Fitting a Nanobody to a Flavobacterial OmpA Family Protein

How can a binder cover a surface that mixes oily side chains with polar backbone groups? That is the problem posed by this site on an OmpA family protein from Flavobacteriaceae, where a helix, a loop and strands lie close together. Burying nonpolar groups is generally favorable, but polar groups taken out of water need new hydrogen-bond partners.

The target sequence is: KILDVLNQYPNMKLDIRSHTDSRASFKYNEALSDRRAKSTISWLVQNGINANRLTGKGYGESQLVNKCTDNVKCTEEEHQMNRRSEFIITDL

The starting nanobody is: QLQLVESGGGLVQAGGSLRLSCTASGSVFAMGWFRQGPGKEREFVAVILWSSGSTYYVDSVKGRFTISRDNAKNTLYLQMNSLKSEDTAVYYCAALRTRSILDLYWGKGTRVTVSS

Predicted complex (target, then binder):
């Protein structure tokens, strides 16, 4: 779906923001999410998207969407909400 | 859910003009026009960013088509001048509700036929 939209909007630029839940160290989660963002970018480039249309990085656990920080007991479903990628349009 | 209602399609002679409209039921980040000609895939035509008014066009329509919006009416327009037979297509209004690429919505389309 993301690839299709990027092909439909040929001038679109996208910032890819990867996130983790809070259940590992901040440094580990930042590195993990950064690898995921870069892997997503690589996949899009391999599928024909010009690299100059893409940016991205990992945010680890720094931008949780709920209150599931390191010291809060949450369900797996609640942690899953934080394990996400965002695909934000930066230019059309 | 965002609803998009297009109007303005019809039959027109080559060299003529038409104006398409599309009204959105709620807030948008950007709106645009796509088209699908007979036996072809849907293709990008033009886009406008709602707040800034910045626009972008596919090369084949530059100088002939003008995209615009009326913020008060929440309405997108496409002024199509110097129409050619190759412009014959179903034209679709599209909207991005937010900056997320996943918030893309489509209208039902309006048919434009350009005759010789």
């Amino acid at each position: 779906k993301i690839l299709d939209v990027l092909n439909q909007y040929p001038n679109m630029k996208l910032d890819i923001r990867s996130h983790t839940d809070s259940r590992a160290s901040f440094k580990y989660n930042e590195a993990l999410s950064d690898r995921r963002a870069k892997s997503t970018i690589s996949w899009l480039v391999q599928n024909g998207i010009n690299a100059n249309r893409l940016t991205g990085k990992g945010y680890g656990e720094s931008q949780l969407v709920n209150k599931c920080t390191d010291n809060v007991k949450c369900t797996e479903e609640e942690h899953q909400m934080n394990r996400r990628s965002e695909f934000i349009i930066t230019d059309l | 859910q965002l609803q998009l209602v297009e109007s303005g399609g019809g039959l027109v002679q080559a060299g003529g003009s038409l104006r398409l409209s599309c009204t959105a039921s709620g807030s948008v980040f950007a709106m645009g026009w796509f088209r699908q000609g007979p036996g072809k895939e849907r293709e990008f035509v033009a886009v406008i960013l709602w707040s800034s008014g910045s626009t972008y066009y596919v090369d084949s329509v530059k100088g002939r088509f003008t995209i615009s919006r009326d913020n008060a009416k929440n309405t997108l327009y496409l002024q199509m001048n110097s129409l050619k037979s190759e412009d014959t297509a179903v034209y679709y209004c599209a909207a991005l509700r937010t900056r997320s690429i996943l918030d893309l919505y489509w209208g039902k389309g309006t048919r434009v036929t350009v005759s010789s």

Every structure and outcome here is a computer prediction, not a laboratory measurement. Residues are numbered sequentially along each chain, without an antibody numbering scheme. Each candidate is made from and compared with the working design, meaning the best so far, which is initially the starting nanobody.

Does L104F disrupt the binder's association with the target?

Result: Yes, association is predicted to weaken. Binder L104 rests against target V5 in the helix and Y9 just beyond it. Phenylalanine keeps those partners, while elsewhere binder I101 gains target I89 and binder Y56 loses target N11. The larger ring may shift the interface without finding new partners itself.

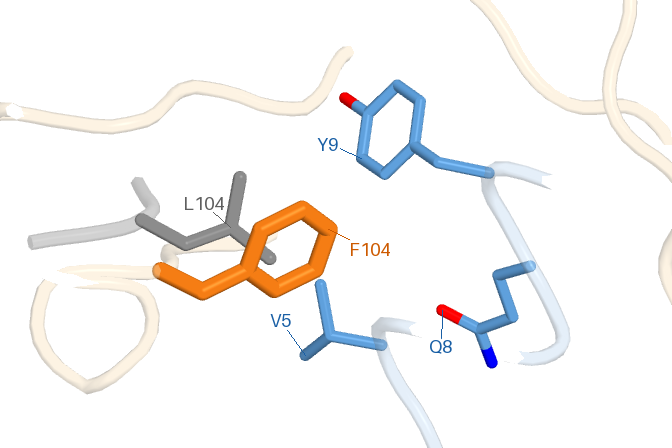
L104F is shown beside target V5, Q8 and Y9, with the old side chain gray, the new one orange and target residues blue. Dashes in these pictures mark polar contacts in a single prediction; the text counts only contacts that most of the models share.

What does R99F do to affinity for the target?

Result: It sharply lowers predicted affinity. Binder R99 lies against target I88, and its backbone hydrogen-bonds to that of target I89, in a strand. With phenylalanine, no reliable bound arrangement emerges. A rigid, uncharged ring may suit this spot less well than a flexible arginine.

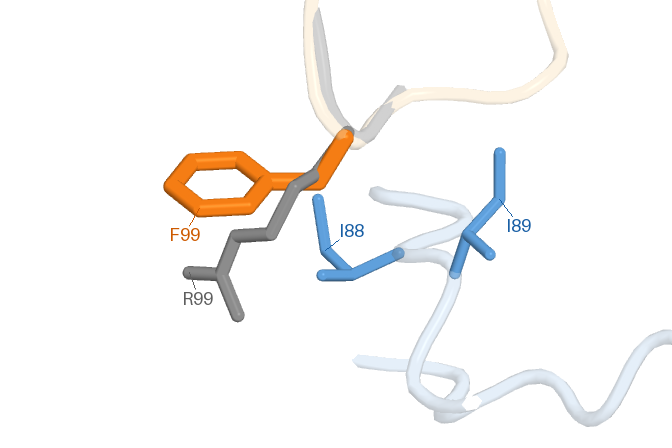
R99F is laid onto the earlier design's pose beside target I88 and I89.

Is R99W something I'd regret ordering, binding-wise?

Result: Probably; modelled binding gets much worse. Arginine's contacts with target I88 and I89 give way to an uncertain pose. Tryptophan offers more surface than phenylalanine and can donate a hydrogen bond, but apparently neither feature replaces what arginine supplies.

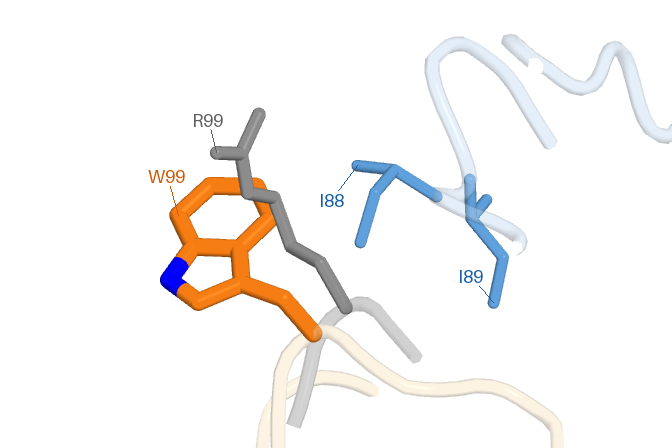
R99W is overlaid on the earlier design's pose near target I88 and I89.

True or false: the S100D candidate binds less tightly than the working design?

Result: True, it is predicted to bind far less tightly. Binder S100 only grazes target F87, I88 and I89, yet the aspartate candidate cannot be placed with confidence. A charge beside these nonpolar residues may be costly, as may the extra bulk.

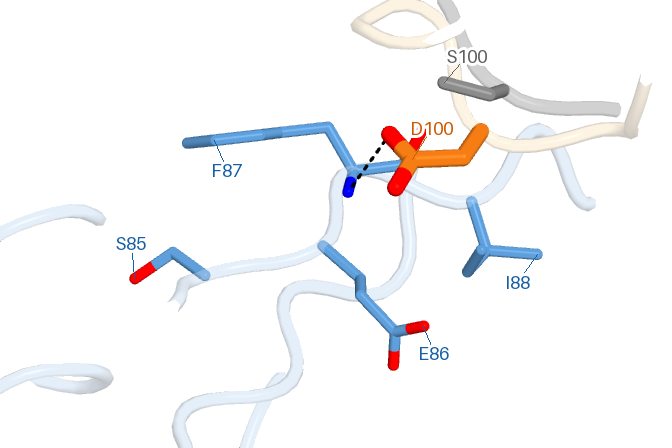
S100D appears with target S85, E86, F87 and I88.

Does S100T disrupt association with the target?

Result: Yes, computed association is weaker. Threonine skims the same target residues as serine, but contacts disappear between binder F29 and target I89, binder I101 and target L6, and binder L102 and target I2. The added methyl group may alter the binder loop's shape enough to loosen packing elsewhere.

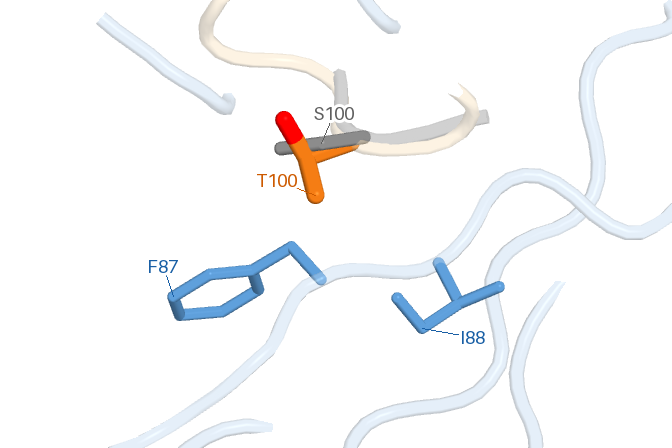
S100T is drawn next to target F87 and I88.

What happens to affinity with L102F?

Result: Predicted affinity rises, and this candidate becomes the working design. Binder L102 touches target I2 in the helix, whereas phenylalanine also reaches target F87 in the strand. Elsewhere, binder L96 gains target L92 and binder I101 loses target L6. The ring plausibly helps by spanning the nonpolar surface between helix and strand.

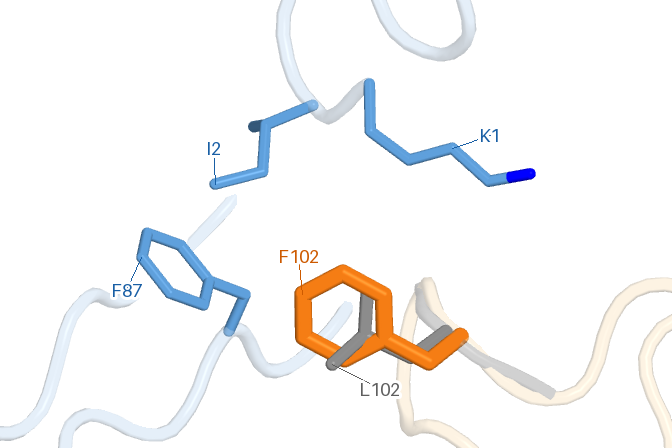
L102F is shown with target K1, I2 and F87.

Would I regret ordering I101L?

Result: Probably; binding is expected to be much worse. Binder I101 nestles among target I2, V5, M12, L14 and F87, and its backbone hydrogen-bonds to that of F87. Leucine yields no dependable pose. The two side chains are equal in size and similarly oily, so the fit likely depends on where the chain branches.

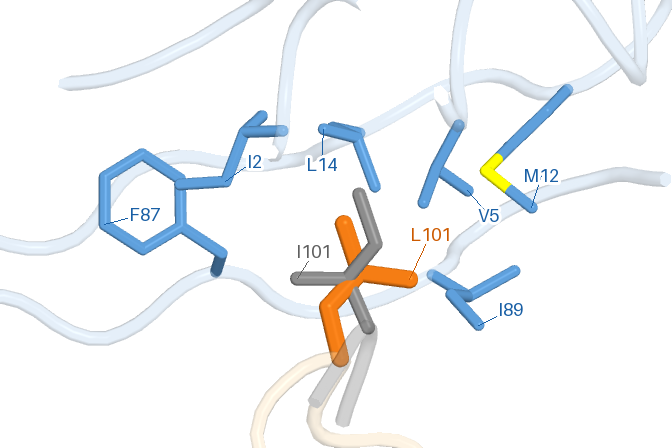
I101L appears among target I2, V5, M12, L14, F87 and I89.

True or false: the R99I candidate holds the target less tightly than the working design does?

Result: True, by a wide predicted margin. Binder R99 makes its backbone hydrogen bond to target I89, while isoleucine leaves the complex unresolved. An aliphatic replacement thus fares poorly, like the aromatic ones. Arginine's flexibility or polarity may support the backbone pairing, though the contacts do not show how.

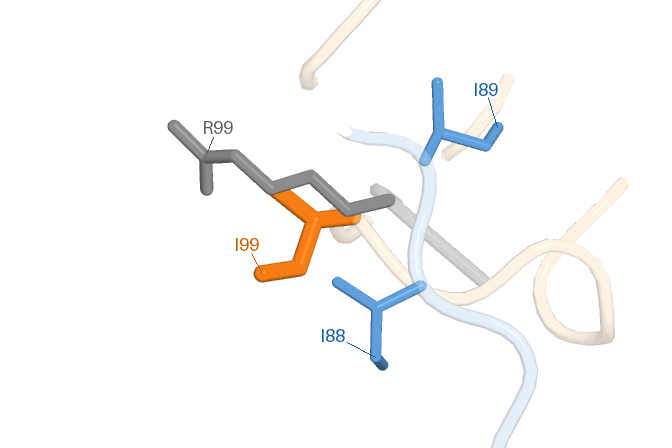
R99I is drawn beside target I88 and I89.

Does Y56G disrupt the binder's association with the target?

Result: Yes, severely, according to the prediction. Binder Y56 leans on N11 in a target loop, and with glycine the binder has no convincing placement. Removing the side chain gives up that contact and may also make the backbone too flexible.

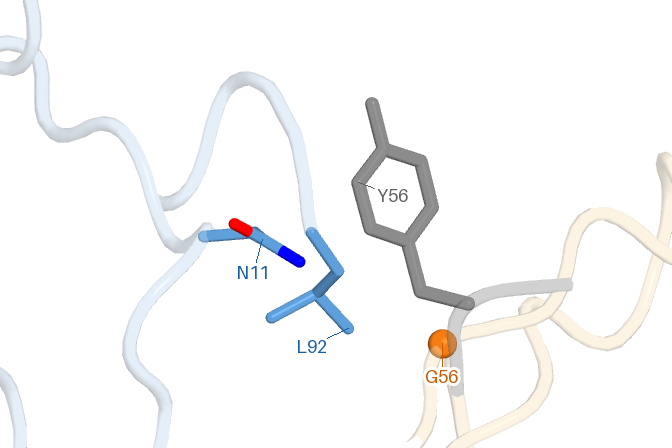
Y56G is shown near target N11 and L92.

What does S100M do to affinity?

Result: It greatly lowers computed affinity. Serine merely brushes target F87 and I89 in the working design, and methionine gives no trustworthy pose. Charged, branched and long nonpolar replacements all do worse here, which suggests that serine's small size or backbone preference matters.

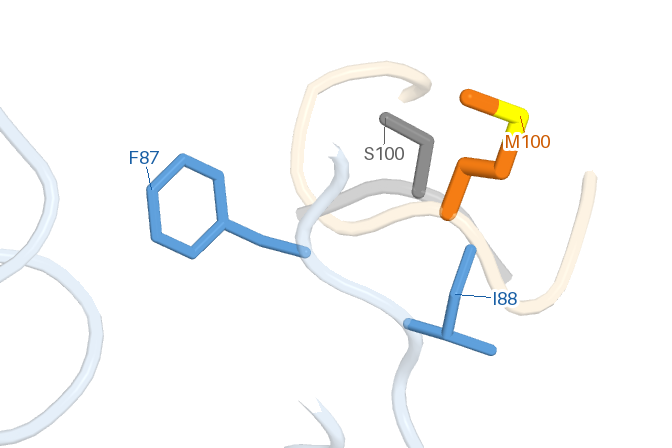
S100M appears alongside target F87 and I88.

Is Y56N a substitution I'd regret ordering?

Result: Not really; predicted binding is about unchanged, and the working design keeps tyrosine. The ring's contact with target N11 is exchanged for a hydrogen bond from asparagine to the backbone of target L92. That bond may provide compensation that glycine, lacking a side chain, cannot.

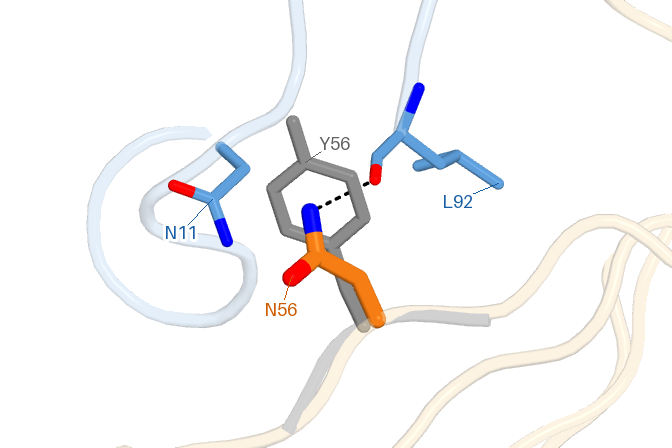
Y56N is drawn with target N11 and L92.

True or false: the F102V candidate binds less tightly than the working design?

Result: True, modelled binding is far weaker. Binder F102 bridges target I2 and F87, but the valine candidate finds no well-defined position. Valine is shorter than even the original leucine, so the comparison suggests that this position needs reach as well as nonpolar character.

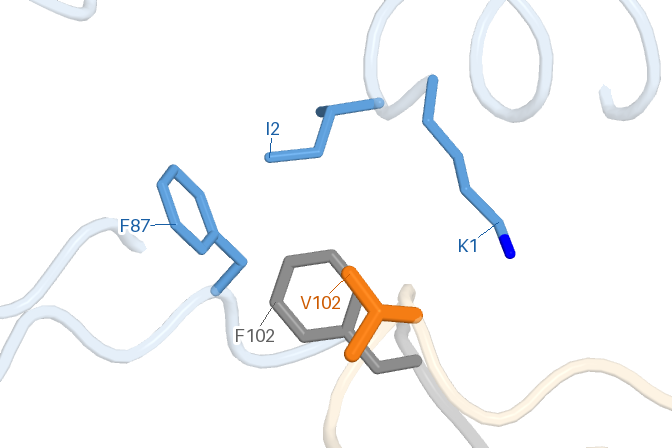
F102V is shown beside target K1, I2 and F87.

Does L104F disrupt association now that the binder carries F102?

Result: Yes, predicted association is badly disrupted. Binder L104 contacts target Y9 in this design, and with phenylalanine the pose becomes uncertain. The substitution is unfavorable in both backgrounds, consistent with a space better shaped for leucine.

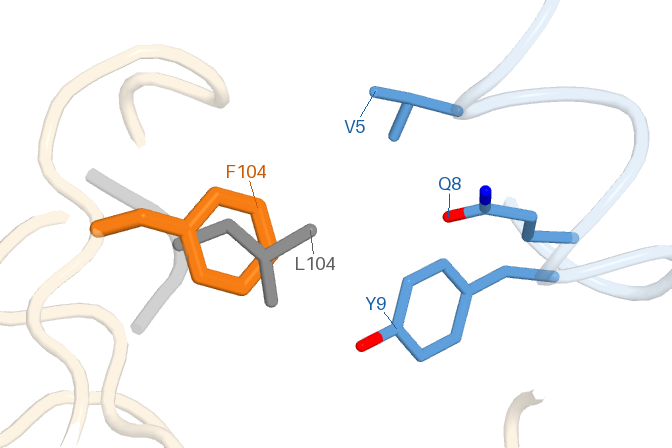
L104F appears next to target V5, Q8 and Y9.

What does F29W do to affinity for the target?

Result: It leaves predicted affinity roughly unchanged, so phenylalanine stays. Binder F29 touches target I89, and tryptophan extends to target L92 as well. The contacts do not explain why this added reach brings no clear benefit.

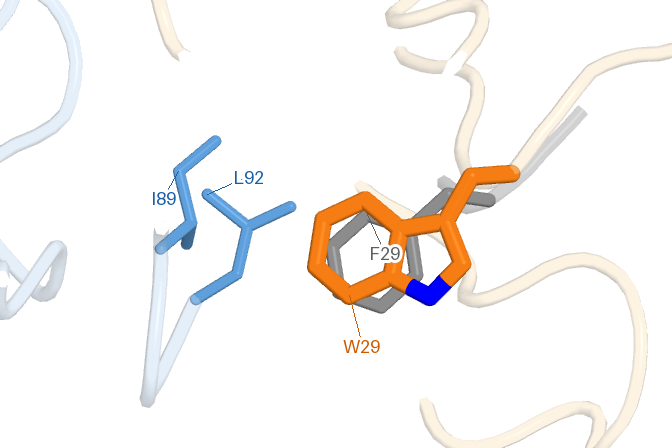
F29W is drawn near target I89 and L92.

Would I regret ordering A94W, as far as binding goes?

Result: Probably; computed binding gets worse. Binder A94 scarcely reaches target Y9, whereas tryptophan presses against it. However, binder L96 loses target L92, and binder I101 loses target V5 and L14 while gaining I89. The bulky ring may win its own contact by displacing more valuable ones.

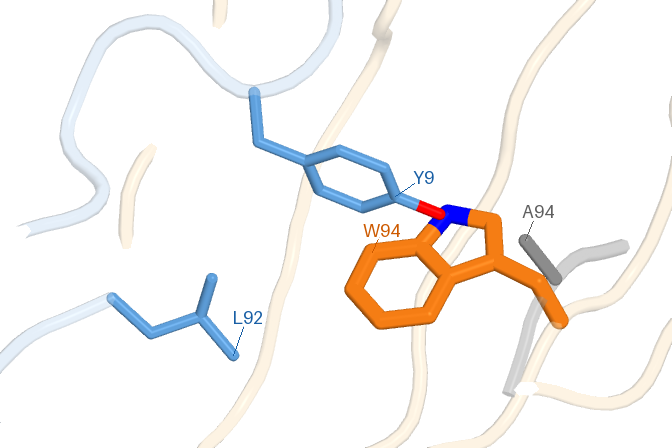
A94W is shown with target Y9 and L92.

True or false: the L96F candidate binds less tightly than the working design?

Result: False; it is predicted to bind more tightly and becomes the working design. Binder L96 contacts target I89 and L92. Phenylalanine retains these and adds target V5, Y9 and M12, probably filling nonpolar space between the helix, the adjoining loop and the strand.

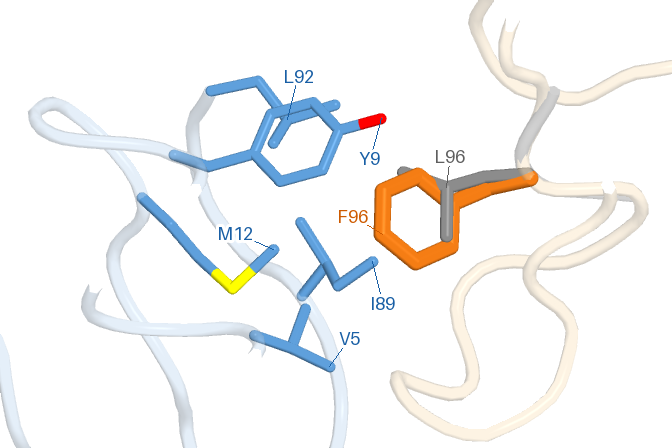
L96F appears among target V5, Y9, M12, I89 and L92.

The best design overall carries L96F/L102F. Its modelled interface is confident, and its predicted binding is far better than that of the starting nanobody.

Its sequence is: QLQLVESGGGLVQAGGSLRLSCTASGSVFAMGWFRQGPGKEREFVAVILWSSGSTYYVDSVKGRFTISRDNAKNTLYLQMNSLKSEDTAVYYCAAFRTRSIFDLYWGKGTRVTVSS

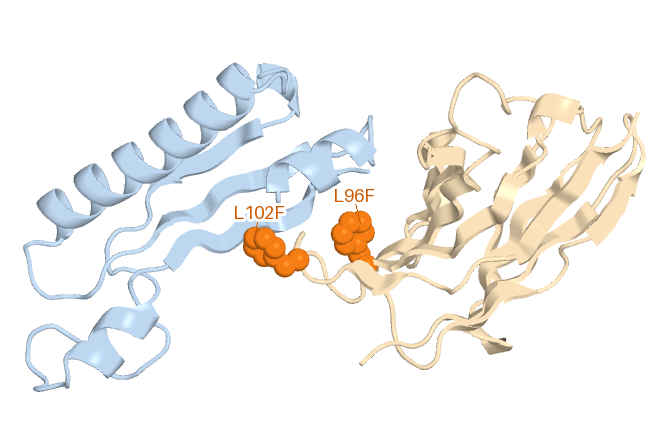
The whole final complex shows the target in pale blue and the binder in pale orange, with the L96F/L102F side chains as orange spheres.

What, then, does this target want from a binder? The predictions favor closely fitted nonpolar packing alongside backbone pairing with a strand. Binder I101 sits in the nonpolar cluster, and the backbones of binder R99 and I101 hydrogen-bond to target I89 and F87, respectively. Phenylalanines at binder positions 96 and 102 each span helix and strand. Around them, binder F34, F44 and L104 meet target Y9, while binder V47 and L49 cover target L92, although of these only L104 is tested by substitution.

In the binder, the predictions also favor keeping a small serine at 100, isoleucine at 101, leucine at 104 and arginine at 99, even though that arginine ends up near the like charge of target R17. Position 29 accepts phenylalanine or tryptophan, and position 56 accepts tyrosine or asparagine. The changes predicted to be best avoided are hydrophobic replacements at 99, larger residues at 100, leucine at 101, valine at 102, glycine at 56 and bulky rings at 94 or 104. Added bulk appears most useful where it joins the target's helix and strand surfaces while leaving the central packing largely in place.